Ranked variants of a nanobody against a reverse transcriptase-like protein

The target was a reverse transcriptase-like protein from Nitrososphaerota, or possibly one domain of it: MGLTVYIDGGAGDDPKYGFFVKENGRARCERAAGLTNMEAEYHALRLALEWLRGEGAQDEEIVVYSDSKTMVSQVNHEYGINSDELRGLAMDIWPIIGEFSSLSLRWIRRRDNPAGKMLGS

The starting nanobody, numbered sequentially rather than by an antibody scheme, was: EVQLVESGGGVVQPGGSLRLSCAASGFPINKAVMYWYRQAAGIERELIARIYRLGLIDYVDSVKGRFTISRDNSENTMYLQMNSLRAEDTGLYYCAKRSRDSSGRRIDIWGQGTLVTVSS

Modelled complex:
């Protein structure tokens, strides 16, 4: 028994980011005024990780899904981060990921990401 | 000293209900991830439900919709409401607290268990 978390973030007319938990439908959404699409994706990950930390889930098996292949690849150290802003966010995120004994971040197609429906994207 | 004491087990007919209690001492129950396990004869203990510190809850599929985990922080007690009980729900029910030893290794702290028997 593990946790499956979907995240999404986007800029545009009504920028938002958030997460959705498969096992019980728990969801959180924050307004993302002033963020780029990539910054919103990073903040969606940060929000989910901070929430999981608050729940005390560090010792559980967790998978986090994002439809941002770039963010997933950057956070997984598979791809470089050229933006100072995104690098700063990654530097905040990596120590939090390190608190978890079994957390993976994986890419999924946008059409398979239920967090997008929650955000209206 | 951390202690967990289960109660509320008994004999019920199929389709019946029971409410189990897990009284905690030595820590605030809402500051821990808490678990319900059961053990049928000849089978290893299986996790059936858990409640996280901020109230996230999940269940294994076999009890989903029939069992409800909850807690009362003022009583420092976790509950398991079991409805629509079946013969295969028979077993010894334990609550557990996830903890760590002085080396940082994960360990569980268990209660003694309470017996649930579902029979006609």
């Amino acid at each position: 028994m593990g946790l499956t978390v979907y995240i999404d973030g986007g800029a545009g007319d009504d920028p938002k980011y958030g997460f959705f938990v498969k096992e019980n439908g728990r969801a959180r959404c924050e307004r993302a005024a002033g963020l780029t699409n990539m910054e919103a994706e990073y903040h969606a990950l940060r929000l989910a990780l901070e929430w999981l930390r608050g729940e005390g889930a560090q010792d559980e098996e967790i998978v986090v899904y994002s439809d941002s292949k770039t963010m997933v690849s950057q956070v997984n150290h598979e791809y470089g981060i050229n933006s100072d802003e995104l690098r700063g966010l990654a530097m905040d995120i990596w120590p939090i990921i390190g608190e978890f004994s079994s957390l993976s971040l994986r890419w999924i197609r946008r059409r398979d990401n239920p967090a997008g429906k929650m955000l209206g994207s | 000293e951390v202690q967990l004491v289960e109660s509320g087990g008994g004999v019920v007919q199929p389709g019946g209900s029971l409410r189990l209690s897990c009284a905690a001492s030595g820590f605030p129950i809402n500051k821990a991830v808490m678990y319900w396990y059961r053990q049928a004869a000849g089978i290893e203990r299986e996790l059936i439900a858990r409640i996280y510190r901020l109230g996230l809850i999940d269940y294994v599929d076999s009890v989903k919709g029939r069992f409800t985990i909850s807690r009362d922080n003022s009583e420092n007690t976790m509950y398991l409401q079991m409805n629509s009980l079946r013969a295969e729900d028979t077993g010894l029910y334990y609550c557990a607290k996830r903890s760590r030893d002085s080396s940082g290794r994960r360990i569980d702290i268990w209660g003694q268990g309470t017996l649930v028997t579902v029979s006609s």

All structures and binding effects described here were computed, and none was measured.

(1) The replacement R53Y, in CDR2, brought predicted affinity down from that of the starting design. The binder's R53 had rested against target E55 and G56, with a hydrogen bond between its backbone and that of E55. The variant could not be placed reliably on the target. Since tyrosine retains the backbone groups, the loss probably arose from the side chain.

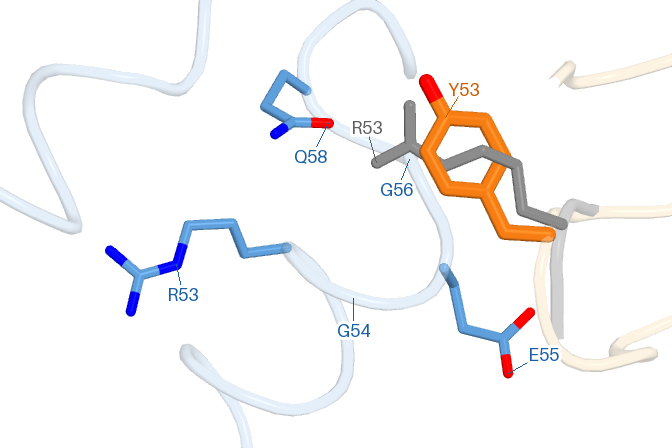
R53Y in the binder, with the old side chain in gray, the new one in orange, and target R53, G54, E55, G56 and Q58 in blue. Here and below, any dashes link polar atoms that lie close in one sampled model; the discussion ignores those that don't recur across predictions.

(2) Judged against the best design so far, still the starting one, the R50K variant had a looser predicted hold. In CDR2, R50 had formed a salt bridge with target E60 while touching target M1 and hydrogen bonding to its backbone. No dependable pose emerged with lysine, suggesting that positive charge alone could not replace arginine's reach and multiple hydrogen-bond donors.

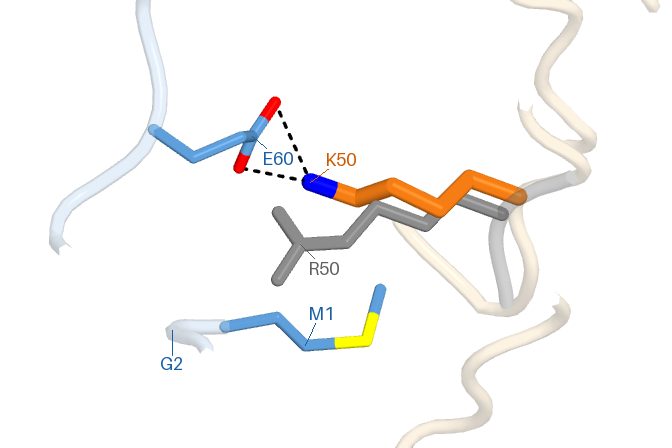
R50K, shown with target M1, G2 and E60.

(3) When it came to Y52K, modelled binding got worse. This CDR2 tyrosine had lain against target L3, E55, A57 and E60. The variant's placement was uncertain, but a flexible, charged chain was presumably a poor substitute for a broad ring, despite the nearby glutamates.

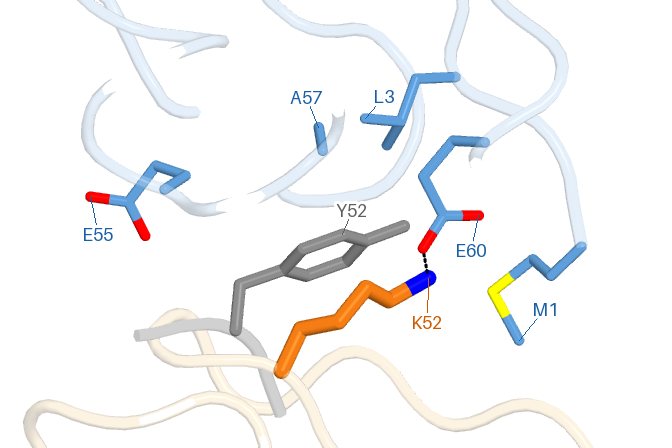
Y52K among target M1, L3, E55, A57 and E60.

(4) For G55A, also in CDR2, computed affinity went down. The binder's G55 had hydrogen bonded through its backbone to target E55. Alanine gave no trustworthy complex to inspect, though its methyl group may have disfavored a loop shape open to glycine.

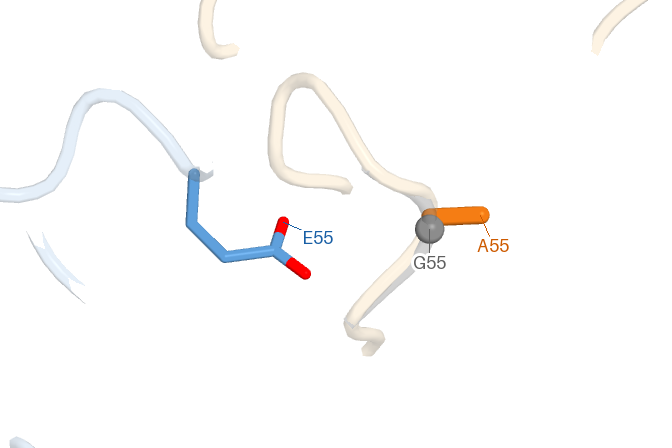
G55A beside target E55.

(5) Relative to the best design so far, R106N loosened the predicted grip on the target. In CDR3, R106 had leaned on target D59 and hydrogen bonded to its backbone. The new contacts could not be assigned, but a short, neutral asparagine was probably less able to reach this acidic loop.

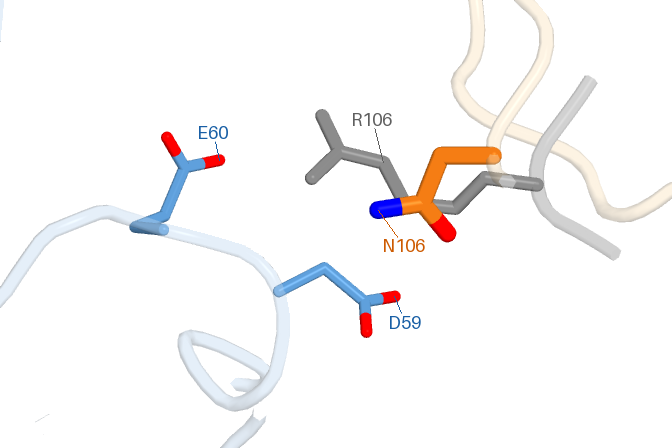
R106N with target D59 and E60.

(6) With Y35F, in CDR1, binding was predicted to worsen, and the starting design remained the best so far. The replacement removed only the hydroxyl of Y35, a residue that had hydrogen bonded to target E60. That bond therefore seemed important, although the variant's pose was too uncertain to confirm this.

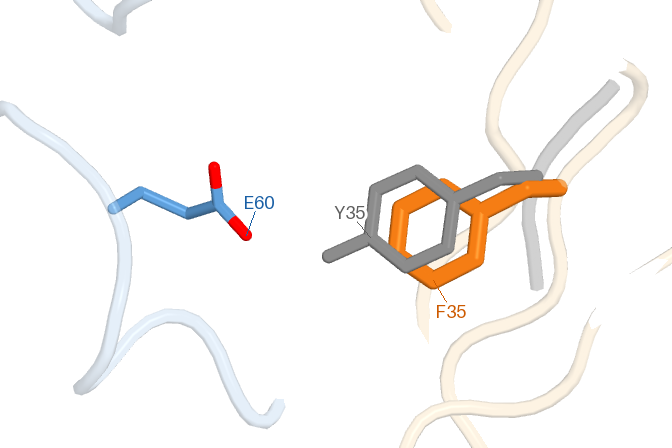
Y35F next to target E60.

(7) The CDR3 replacement R98N sent predicted affinity sharply up and was carried forward. Arginine had only grazed target D59, whereas asparagine sat against it and formed a hydrogen bond. Binder Y35 and R50 also gained packing against target E60, while binder L56 lost its backbone hydrogen bond to target E55. A compact, well-placed amide apparently suited this position better than a long chain of complementary charge.

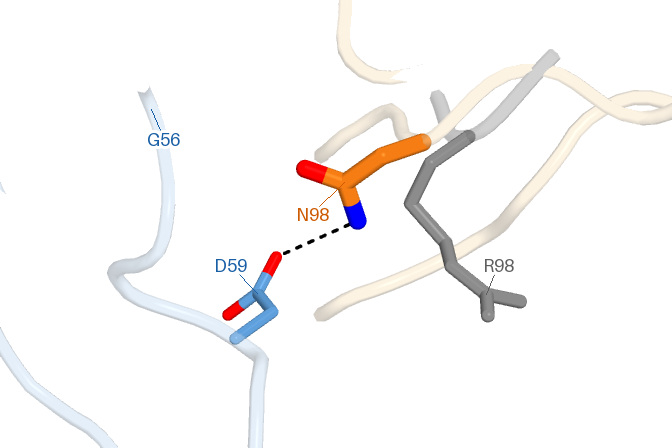
R98N, shown with target G56 and D59.

(8) Judged against the design carrying N98, the S99R variant had a far looser modelled hold. S99, in CDR3, had made only marginal contact with target D59, and the variant had no reliable pose, so the contacts did not explain the loss. The much larger arginine may have disturbed the loop.

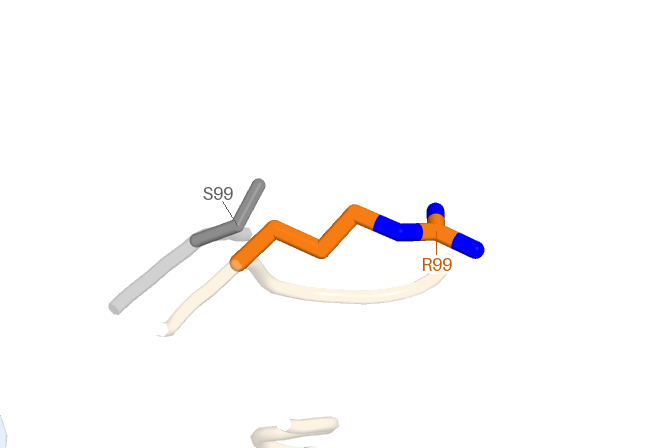
S99R, with no target residue near enough to be drawn.

(9) In the case of Y52F, predicted binding got better, and the replacement was kept alongside N98. Phenylalanine met the same target residues as tyrosine: L3, E55, A57 and E60. Elsewhere, binder D58 gained packing against target E23, and binder R50 lost its packing against target E60. The ring thus seemed sufficient, and removing the hydroxyl may have eased its burial, though the contacts offered no clear reason for the gain.

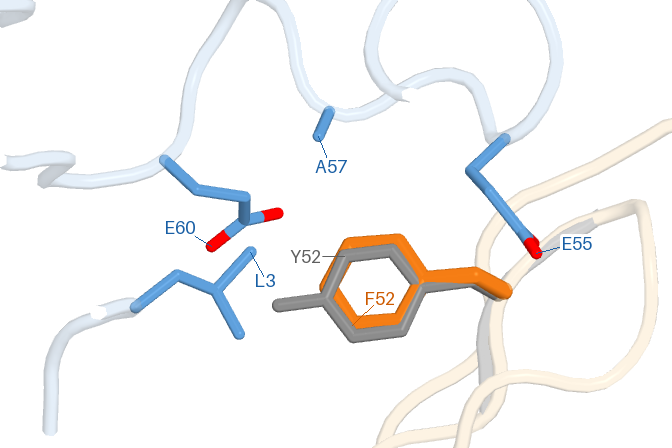
Y52F among target L3, E55, A57 and E60.

(10) Computed affinity fell with G55L, and glycine was retained. The backbone hydrogen bond from this CDR2 position to target E55 disappeared, and leucine scarcely reached that residue. Together with the alanine design, this suggested that the position served through its backbone geometry and gained nothing from nonpolar bulk.

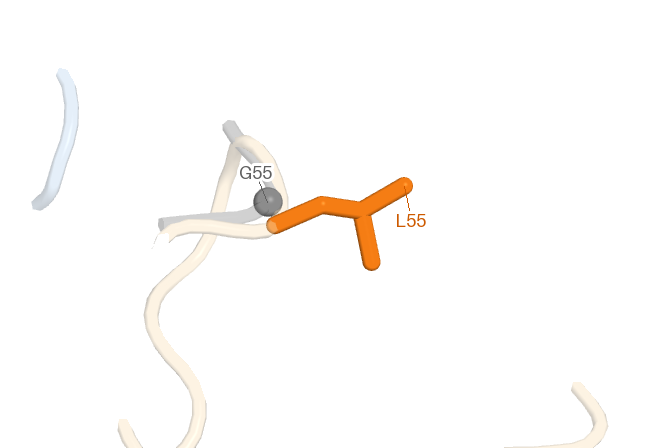
G55L, with no target residue within drawing distance.

(11) Compared with the best design so far, the R100Y variant was predicted to hold the target far more loosely. Tyrosine touched and hydrogen bonded to target D59, but the salt bridge from this CDR3 position was gone. Binder N98 and R106 also lost their hydrogen bonds to D59, and binder Y35 its packing against target E60. New bonds from binder R53 to the backbone of target R53 and G54 did not compensate. The charge pair probably helped organize the neighboring contacts.

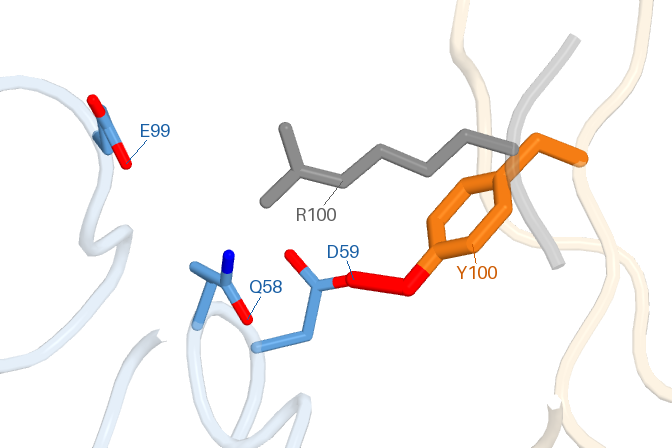
R100Y with target Q58, D59 and E99.

(12) As for L56M, in CDR2, modelled binding improved, and M56 was carried forward with F52 and N98. Leucine had contacted target L3, N24, R26, W51 and E55. Methionine gave up R26 and W51 but added a hydrogen bond from its backbone to E55. Binder R50 gained contact with target L3, while binder I57 lost its backbone bond to target N24 and binder D58 its packing against target M1. With such mixed changes the cause was unclear, although methionine's flexibility may have let the loop settle better.

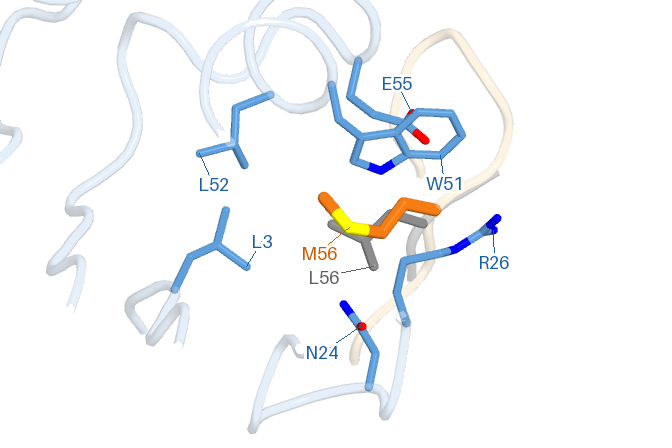
L56M among target L3, N24, R26, W51, L52 and E55.

(13) Predicted affinity dropped with N98G, so asparagine stayed. Glycine lost the hydrogen bond to target D59 and made no lasting contact. Binder R100 lost its salt bridge to D59, and binder R106 its bond and packing there. The backbones of binder D101 and S102 bonded to D59 instead, with D101 bringing a like charge close. Asparagine thus appeared to keep CDR3 favorably arranged around this aspartate.

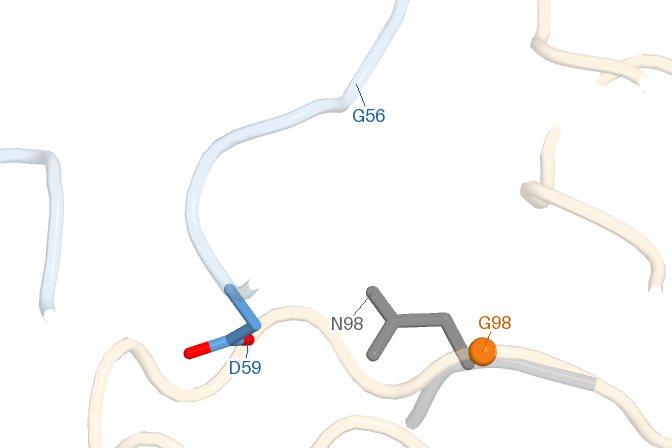
N98G beside target G56 and D59.

(14) Set against the best design so far, M56K left a much looser computed hold. Methionine had nestled against target L3, N24 and E55, with its backbone bonded to E55. The lysine design could not be positioned with confidence. Both leucine and methionine had been accommodated here, so the cost of partly burying a charge was a plausible explanation.

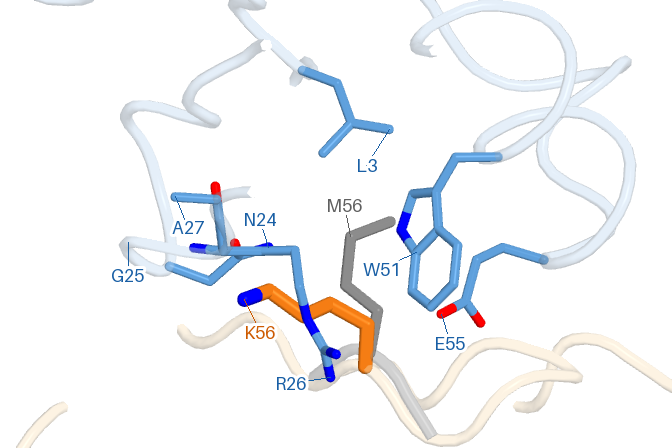
M56K laid onto the earlier design's pose, with target L3, N24, G25, R26, A27, W51 and E55.

(15) When it came to F52L, predicted binding worsened, and phenylalanine was retained. Leucine still met target E55 and E60 but no longer L3 or A57. Binder R53 lost packing against target G56, as did binder M56 against target E55, although binder D58 regained target M1. The smaller side chain apparently could not span the surface covered by the ring.

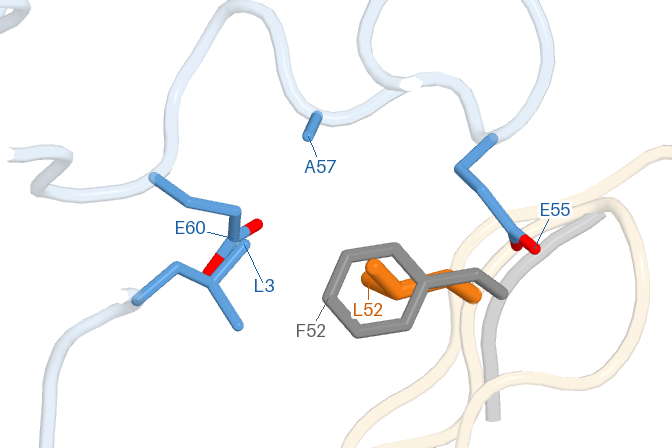
F52L, shown with target L3, E55, A57 and E60.

(16) The CDR2 replacement D58I moved modelled affinity down and was not kept. Aspartate had only brushed target M1, G2, L3, E23 and N24, whereas isoleucine settled against the last three. However, binder Y35 lost packing against target E60, and binder R50 lost both its contact with target M1 and its hydrogen bond to the backbone of target G2. The added packing seemed to come at the expense of more useful interactions.

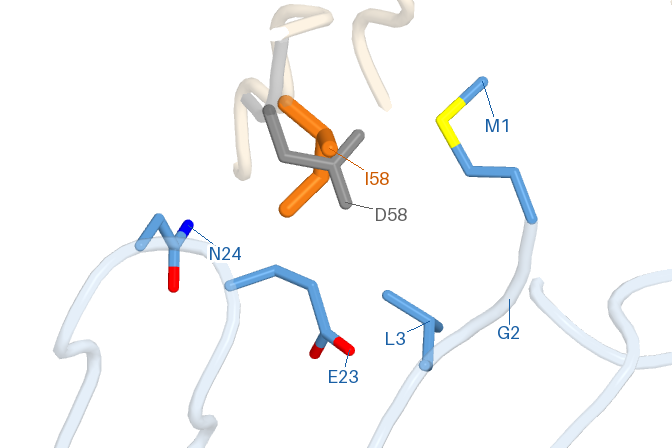
D58I with target M1, G2, L3, E23 and N24.

(17) Judged against the best design so far, the D58F variant's predicted hold was far looser. Like isoleucine, phenylalanine replaced aspartate's light contacts with packing against target L3, E23 and N24, and binder R50 lost its bond to target G2. Here binder Y35 lost its hydrogen bond to target E60 as well as its packing, which may explain the larger penalty.

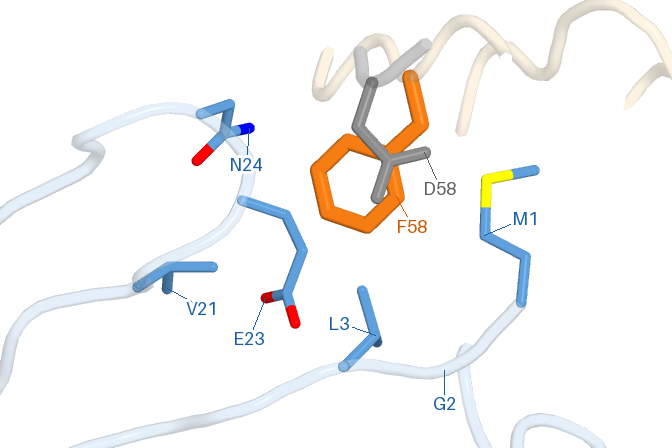
D58F with target M1, G2, L3, V21, E23 and N24.

The best design overall carried Y52F, L56M and R98N, had a confidently modelled interface, and ranked far above the start in predicted binding: EVQLVESGGGVVQPGGSLRLSCAASGFPINKAVMYWYRQAAGIERELIARIFRLGMIDYVDSVKGRFTISRDNSENTMYLQMNSLRAEDTGLYYCAKNSRDSSGRRIDIWGQGTLVTVSS

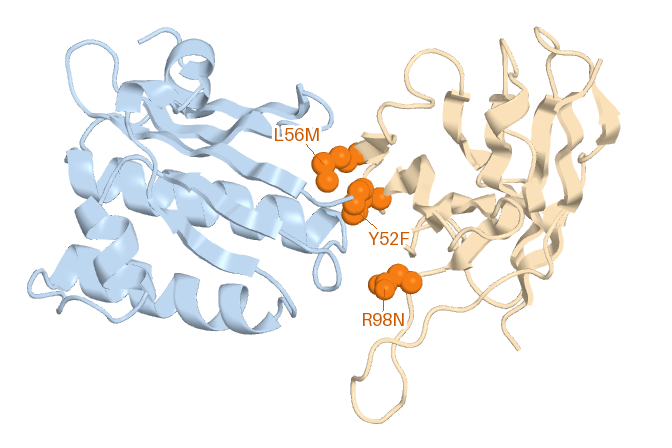
The whole final complex, with the target in pale blue, the binder in pale orange, and side chains that differ from the start as orange spheres.

Taken together, the predictions favored a binder that met the target's acidic loop with well-placed charges and hydrogen-bond donors. Target D59 was best served by asparagine at binder position 98 and arginines at 100 and 106, and target E60 by tyrosine at 35 and arginine at 50. Against target L3 and E55, the preferred CDR2 had an aromatic ring at 52, with phenylalanine ahead of tyrosine, and a nonpolar chain at 56, with methionine ahead of leucine. It also kept arginine at 53 and glycine at 55, within a stretch of backbone hydrogen bonded to target E55.

The predictions disfavored adding positive charge indiscriminately, since lysine at binder positions 52 or 56 and arginine at 98 or 99 all fared poorly despite the acidic surroundings. They also favored leaving the binder's lightly engaged S99 and D58 small and polar, as hydrophobic bulk at 58 gained local packing but cost binder Y35 and R50 some of their contacts.